The target is an RNase H type-1 domain-containing protein from Bilateria.

Target sequence: MWYIFLNQWNCVSFFYDTFTTNAADFELYTDAASTLGFGGYFKGHWFCSSWPPELQNILDSDMSMAFRELYPIVVAAVLWGKHWTRKRIVFHCDNESTVNIINKGRSKVQDIMKLMRKLTWLAAINNFTFSSKHIPGVKNVIADSLSRFDFQTFRKEARKQMHKP

Starting binder, a nanobody numbered sequentially rather than by an antibody scheme: QVQLVESGGGLVQAGASLRLSCAASGSTSDLFILYMGWYRQAPGKQRELVAAIDALLDTANYADSVKGRFTISRDRAKNMVYLQMNSLKPEDTAVYYCNFESFEGTEGQRSWGQGTQVTVSS

Predicted structure:
Amino acid sequence: MWYIFLNQWNCVSFFYDTFTTNAADFELYTDAASTLGFGGYFKGHWFCSSWPPELQNILDSDMSMAFRELYPIVVAAVLWGKHWTRKRIVFHCDNESTVNIINKGRSKVQDIMKLMRKLTWLAAINNFTFSSKHIPGVKNVIADSLSRFDFQTFRKEARKQMHKP
Amino acid sequence: QVQLVESGGGLVQAGASLRLSCAASGSTSDLFILYMGWYRQAPGKQRELVAAIDALLDTANYADSVKGRFTISRDRAKNMVYLQMNSLKPEDTAVYYCNFESFEGTEGQRSWGQGTQVTVSS
């Protein structure tokens, strides 16, 4: 039921925002829960998924924080990048190290650079640009709720965001 | 809706090779396949991961029990995944299942095939 409701809101609100706006504030919110999953939210559109089991070795590593935060950003770019043509997308992330990696485009960790190369390729073929800004985790409620499959919180908070000016 | 069809199973002697194939069919115009993998289930045991490819990293992961003997690969144009199984052992006997994690539009879903039997006799 709430999915159908959000789809109706997406069709009305998101469609007008993405095709007619002059604003440069096209904002992606993502979050990752270390063992549960990851999620993303963009102007009423959303996704969530458990972690693919094959990533467990990477997720168990001491350097996995930036990988976990970057992964849903690249998923969002795959799913939605064709709708971002000639737009500037801001990736909101609650990890400062990940924000720096995205903005500088560099990391010493091989798997993180694989994700960054994929993101850069998606931006090139879909003709969008991006940057990242830090968001305190307590303010990233929609994406956090999606990453933990907390749909009660998601529905409550997503409804509030759909009505923001 | 994505449908997965496995093929290539059978009865073989220990030390032999088999190649499993998995084809995805159905609506593919907006389909993004995030994960392609093989699981197996022996009688009386839980289903376990054998090998998988993450589409974002384009890298393969293997269960320790099959490293060096099995190779997963894919054909991106055909949405197919393969499992080359070399040096087969009786303990590899199981039903092998293909598994895709995919997004159609904004909805993620996990799809399973019906399975193909692999039997390795000593």
């Amino acid at each position: 039921m709430w999915y159908i409701f959000l789809n109706q809101w997406n069709c009305v609100s998101f469609f007008y925002d993405t095709f007619t706006t002059n604003a440069a504030d096209f904002e992606l919110y993502t979050d990752a829960a270390s063992t549960l999953g990851f999620g993303g939210y963009f102007k009423g559109h959303w996704f969530c998924s458990s972690w693919p089991p094959e990533l467990q070795n990477i997720l168990d590593s001491d350097m996995s924080m930036a990988f976990r935060e970057l992964y849903p950003i690249v998923v969002a770019a795959v799913l939605w990048g064709k709708h971002w043509t000639r737009k500037r997308i801001v990736f909101h992330c609650d990890n400062e190290s990940t924000v720096n990696i995205i903005n500088k485009g560099r990391s010493k960790v091989q798997d993180i650079m694989k994700l960054m190369r994929k993101l850069t390729w998606l931006a090139a073929i879909n003709n969008f640009t991006f940057s990242s800004k830090h968001i305190p985790g307590v303010k990233n409620v929609i994406a956090d709720s999606l990453s933990r499959f907390d749909f009660q919180t998601f529905r409550k908070e997503a409804r509030k965001q759909m009505h923001k000016p | 809706q994505v449908q997965l069809v496995e093929s290539g199973g059978g009865l073989v002697q220990a030390g032999a090779s088999l190649r499993l194939s998995c084809a995805a069919s159905g609506s593919t115009s907006d389909l993004f396949i995030l994960y392609m993998g093989w699981y197996r289930q022996a009688p009386g045991k839980q289903r376990e991961l054998v090998a998988a490819i993450d589409a974002l990293l384009d890298t393969a992961n293997y269960a320790d029990s099959v490293k060096g003997r099995f190779t997963i690969s894919r054909d991106r144009a055909k949405n197919m995944v393969y499992l080359q199984m070399n040096s087969l052992k009786p303990e590899d006997t199981a039903v092998y299942y293909c598994n895709f994690e995919s997004f159609e539009g904004t909805e993620g879903q996990r799809s399973w095939g019906q399975g193909t039997q692999v039997t390795v006799s000593s």

Every structure here, like every gain, loss or tie in binding, is computed rather than measured.

Problem: Can you say whether the binder mutations D54K and L57A raise binding?

Solution: They don't; predicted binding falls sharply. In the parent sequence's CDR2, D54 hydrogen-bonds to target Y71, and L57 rests against target F67, K114 and L115. Both roles may suffer, but the mutant cannot be placed reliably, so its contacts are unknown.

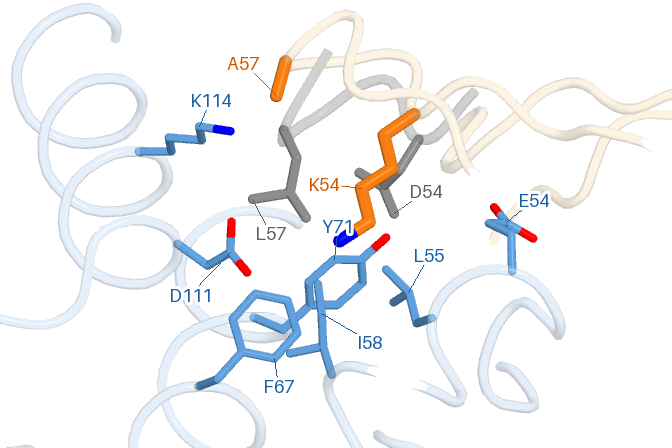
D54K and L57A overlaid on the parent's pose near target F67, Y71 and K114, with old side chains gray, new ones orange and target residues blue. In every panel, a dashed line is a polar contact in that particular model; the discussion ignores those that don't recur across predictions.

Problem: Can you tell whether D54G with G105S damages the interface?

Solution: Yes, predicted binding suffers. Glycine removes the side chain that meets target Y71, while serine enlarges a CDR3 residue that only grazes target L79. Losing the Y71 bond is a plausible cause, though no dependable structure confirms it.

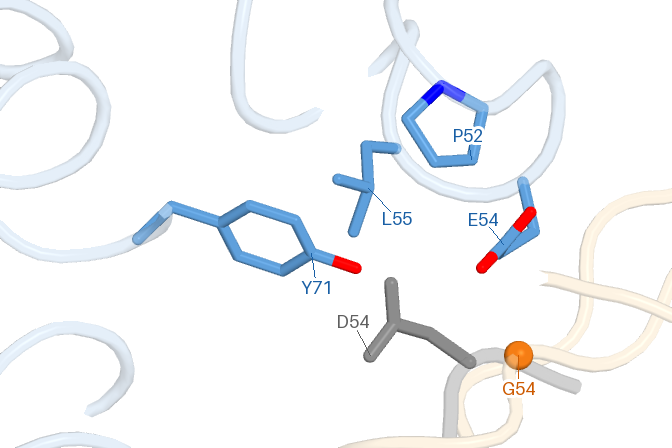
D54G beside target P52, E54, L55 and Y71.

Problem: If the I53R, L56Y mutant were built, would it beat the parent sequence?

Solution: Probably not; it is predicted to fall far short. In CDR2, I53 only brushes target E54, but L56 lies against target Y71, V74 and L115. Tyrosine may be too large for that hydrophobic patch, although the mutant's placement is uncertain.

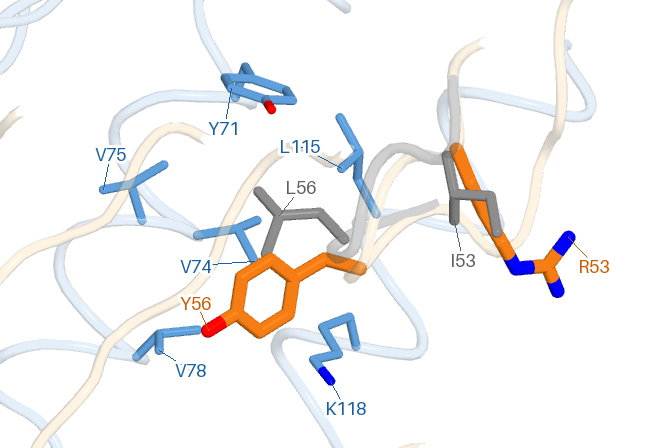
I53R and L56Y overlaid on the parent's pose near target Y71, V74 and L115.

Problem: Do E101A and G105D strengthen or weaken the complex?

Solution: They greatly weaken the modelled complex. Alanine cannot keep E101's hydrogen bond from CDR3 to target S49, and aspartate may bring a charge near hydrophobic target L79. No convincing arrangement emerges, and the two effects cannot be separated.

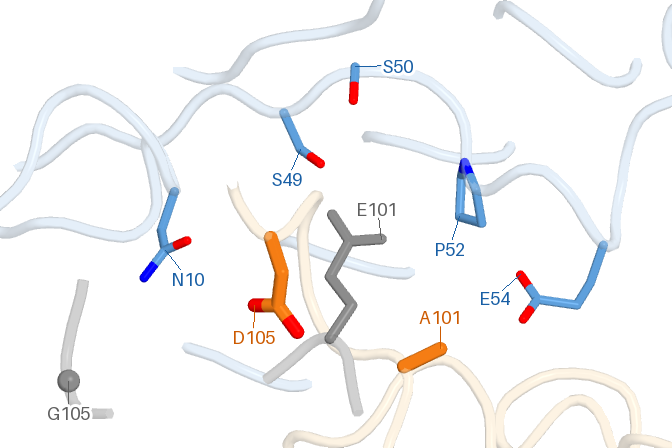
E101A and G105D with target S49, S50 and P52.

Problem: Do Y35S and F103I together raise binding?

Solution: They do, by a large predicted margin, and this mutant becomes the parent sequence. In CDR1, S35 keeps tyrosine's contact with target P52 and hydrogen-bonds to target E54, where the ring merely packed. A small hydroxyl donor may suit that carboxylate better. I103 retains target S49 and L79 but gives up F47 and V75. Elsewhere, binder E101 gains target S50 and P52, binder E107 meets target W46, and binder D30 loses its salt bridge to target K82. Neither mutation can take sole credit.

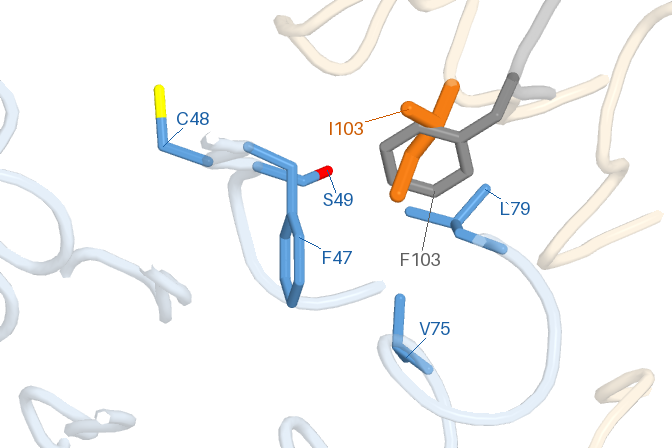
F103I among target F47, S49, V75 and L79.

Problem: Would A52K, E101D and G105M damage the interface?

Solution: Yes, binding is expected to suffer badly. Binder A52 sits against target E54, binder E101 bonds to target S49 and S50, and binder G105 has no lasting partner. Lysine might crowd the site despite its complementary charge, or aspartate might lack reach; the modelled complex is too uncertain to tell.

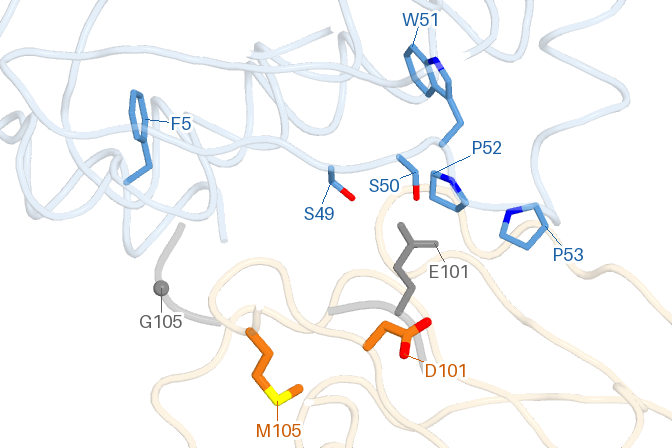
E101D and G105M near target S49, S50 and P52.

Problem: Would a mutant carrying L56R, D58F and G108S outbind the parent sequence?

Solution: Probably not; its predicted binding is far weaker. Arginine puts a charge where L56 meets hydrophobic target V74 and L115, and serine might disturb G108's backbone hydrogen bond with target C48. Binder D58 has no stable contact to lose. These remain inferences, since the mutant finds no clear placement.

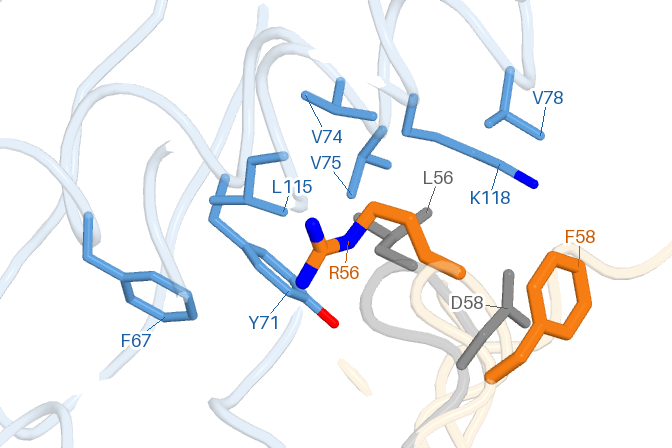
L56R and D58F overlaid on the parent's pose near target Y71, V74 and L115.

Problem: Does L34F with G108P strengthen or weaken the complex?

Solution: It weakens it greatly in the prediction. In CDR1, F34 packs against target F38, S49 and P52, which leucine only skims. P108 touches target C48 and S49 but lacks glycine's backbone bond to C48. Binder T106 also loses its bond to that residue, and binder E101 its bonds to target S49 and S50. Proline, rigid and without an amide hydrogen, may disrupt the pairing of CDR3 with this target strand.

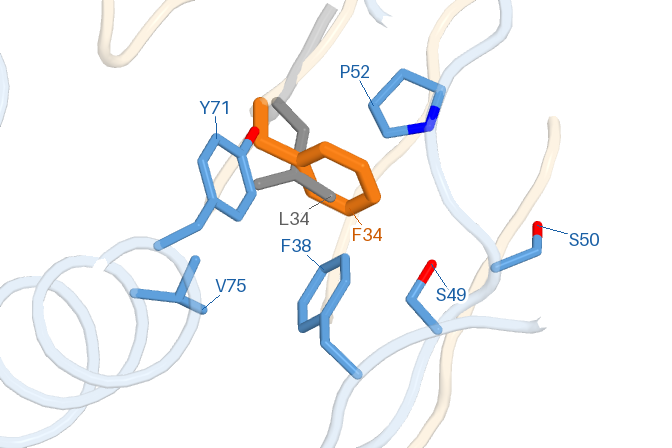
L34F facing target F38, S49 and P52.

Problem: Can you say whether F32L with T106D raises binding?

Solution: It doesn't; predicted binding is about flat, so the parent sequence stays. L32 covers target V78 and L79 as phenylalanine does. D106 preserves both the packing against target W46 and the backbone bond to target C48. Those retained contacts may explain the tie, although binder E101 loses its hydrogen bonds and binder L56 leaves target L115.

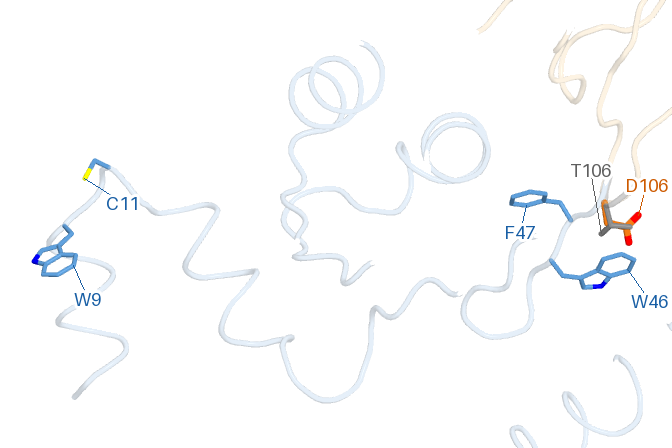
T106D near target W46 and F47.

Problem: Can you tell whether D30G and E107P harm the interface?

Solution: Yes, computed binding drops steeply. Binder position 30 has no steady partner either way. E107 lies against target W46, whereas P107 meets target F149 and F151, and neighbouring binder T106 loses its hold on target W46 and C48. Proline plausibly bends CDR3 away from the strand.

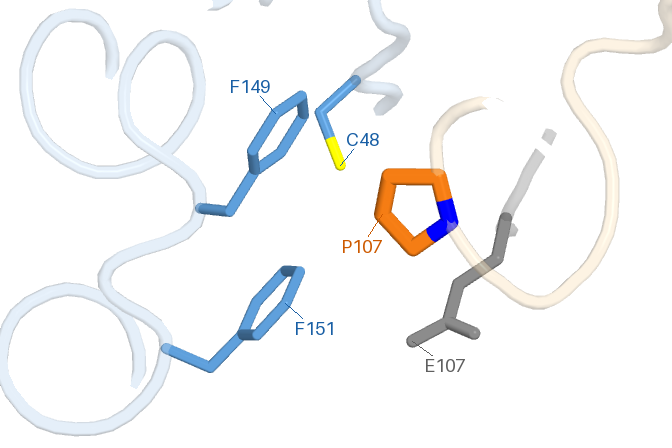
E107P with target C48, F149 and F151, the parent binder overlaid on the mutant's pose.

Problem: Assuming the D54S, R110G mutant were built, would it beat the parent sequence?

Solution: Probably not; it is predicted to fall short. S54 contacts target E54 without aspartate's like charge, but gives up target L55 and the bond to target Y71. Glycine drops R110's contact with target P53. The binder shifts, and its L56 loses target L115. Any relief of repulsion seems outweighed by the lost contacts.

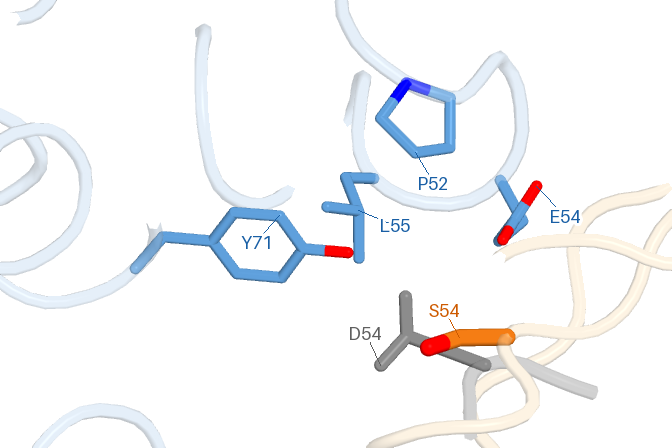
D54S beside target E54, L55 and Y71.

Problem: Do L34A and G108S strengthen or weaken the complex?

Solution: They are predicted to weaken it severely. Alanine may leave a gap where L34 lightly meets target F38, P52 and Y71, while the backbone bond from binder position 108 to target C48 may need glycine's flexibility. No trustworthy structure is available to test either idea.

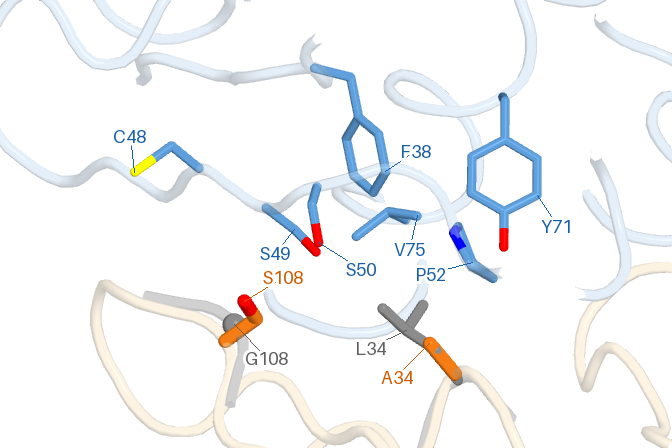
L34A and G108S with target F38, C48, P52 and Y71.

Problem: Does I103F with T106S raise binding?

Solution: It does in the prediction, and both mutations enter the parent sequence. The restored phenylalanine adds target F38, F47 and V75 to isoleucine's contacts, suggesting that a ring fills this hydrophobic surface better. S106 keeps threonine's contacts with target W46 and C48 and adds a hydrogen bond to the W46 backbone. Either or both could help, even as binder E101 loses its bond to target S50.

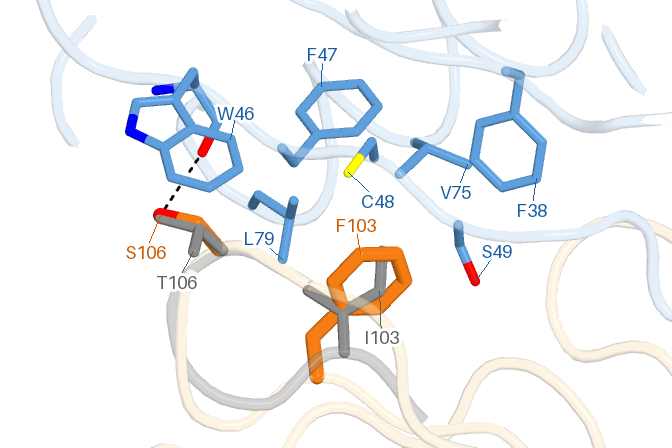
I103F and T106S against target F38, W46, F47, C48 and V75.

Problem: Would S35Y, E101D and F103M damage the interface?

Solution: Yes, modelled binding suffers. Y35 trades the hydrogen bond to target E54 for packing. D101 loses the bond to target S49 and brings its negative charge near target E54. Of phenylalanine's broad patch, M103 keeps only target F47. New bonds from binder Y39 and R110 to target E54 apparently do not compensate.

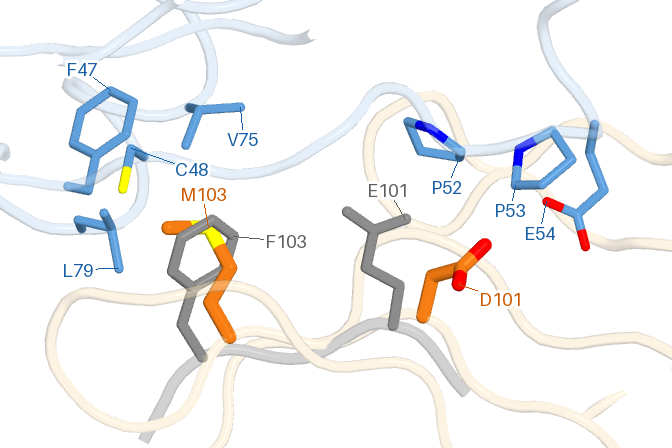
F103M and E101D near target F47, P52 and E54.

Problem: If L34Y, N61Y and E101A were combined, would the mutant beat the parent sequence?

Solution: Probably not; they are predicted to be about even, and the parent sequence is kept. Y34 loses leucine's contact with target Y71 but hydrogen-bonds to target S49, which A101 no longer reaches. In CDR2, Y61 packs against target E54, L55 and I58, where asparagine makes only glancing contact with E54. Gains and losses may cancel, or binder E101 may contribute little.

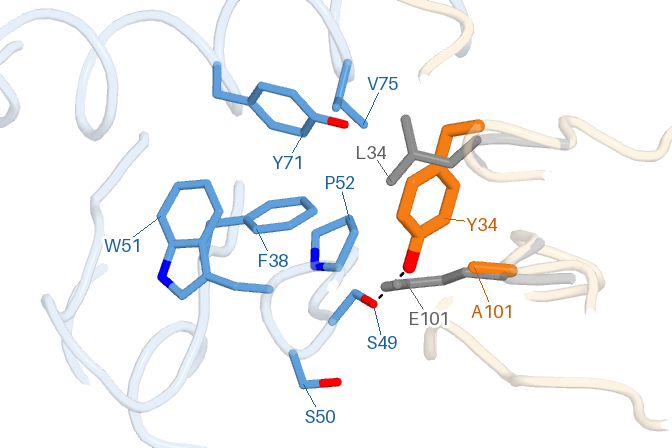
L34Y and E101A with target F38, S49, P52 and Y71.

Problem: Do L57T, E101L and R110N strengthen or weaken the complex?

Solution: They strengthen the predicted complex, and all three are carried forward. T57 keeps leucine's partners, target F67, K114 and L115. L101 stays against target P52 without the bond to target S49, and N110 leaves target P53 to skim S50. Binder D54 gains packing and a backbone hydrogen bond with target E54. An uncharged side chain may suit the surface around target P52, but no mutant isolates that effect.

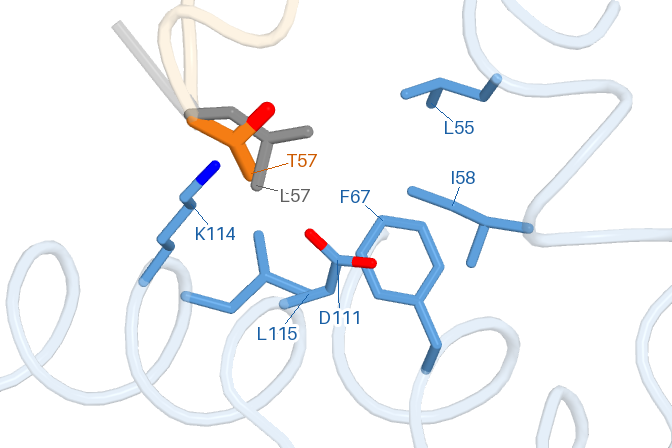
L57T among target F67, K114 and L115.

Problem: Can you tell whether F32Y, D54E and F103Y damage the interface?

Solution: Yes, predicted binding suffers greatly, so the parent sequence stands. Y32 keeps target V78 and L79 but loses V75, and Y103 exchanges target F38 for L79. The binder's longer E54 still bonds to target Y71, while binder S35 and L56 lose target P52 and L115, respectively. These modest changes do not fully explain the drop; burying hydroxyls against hydrophobic residues may add a cost.

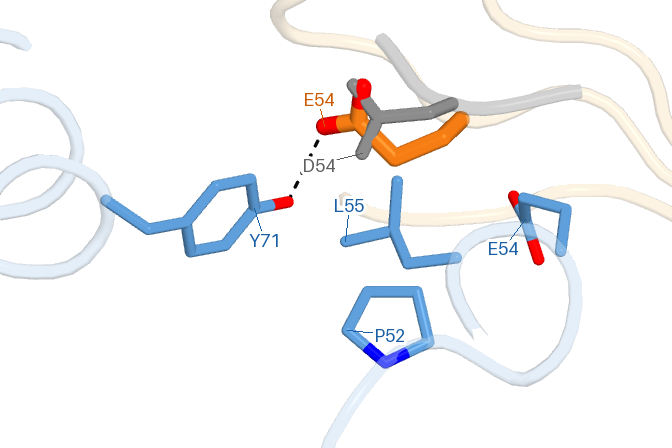
Binder mutation D54E beside target P52, E54, L55 and Y71.

The best design overall carries Y35S, L57T, E101L, T106S and R110N. It is predicted to bind far better than the starting nanobody, with a confidently modelled interface.

Final sequence: QVQLVESGGGLVQAGASLRLSCAASGSTSDLFILSMGWYRQAPGKQRELVAAIDALTDTANYADSVKGRFTISRDRAKNMVYLQMNSLKPEDTAVYYCNFLSFEGSEGQNSWGQGTQVTVSS

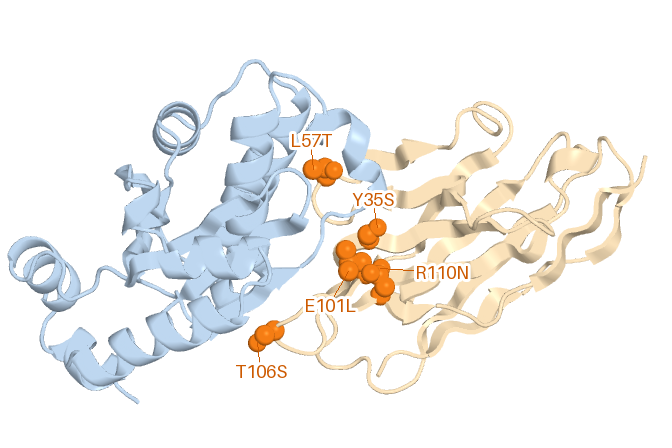
The whole final complex, with the target pale blue, the binder pale orange and side chains that differ from the start as orange spheres.

The predictions favor a binder that covers the target's hydrophobic surface with nonpolar side chains: F32 on target V75, V78 and L79; L34 on target F38, P52 and Y71; L56 on target Y71, V74 and L115; and F103 on target F38, F47 and V75. Leucine appears tolerable at binder position 32, and either leucine or threonine at 57 reaches target F67, K114 and L115. Binder position 101 needs no charge, with leucine serving against target P52.

They also favor short residues at the hydrogen-bonding sites. Binder S35 bonds to target E54, and binder D54 to target Y71 despite the nearby like charge. In CDR3, S106 and G108 pair with the backbone of target C48, while E107 rests on target W46.

The changes to avoid are proline at binder positions 107 and 108, serine at 108, replacement of D54 or G105, bulky polar or charged residues at 56, and tyrosine at 32 and 103. Each appears only alongside other mutations, so these cautions are inferred from combinations.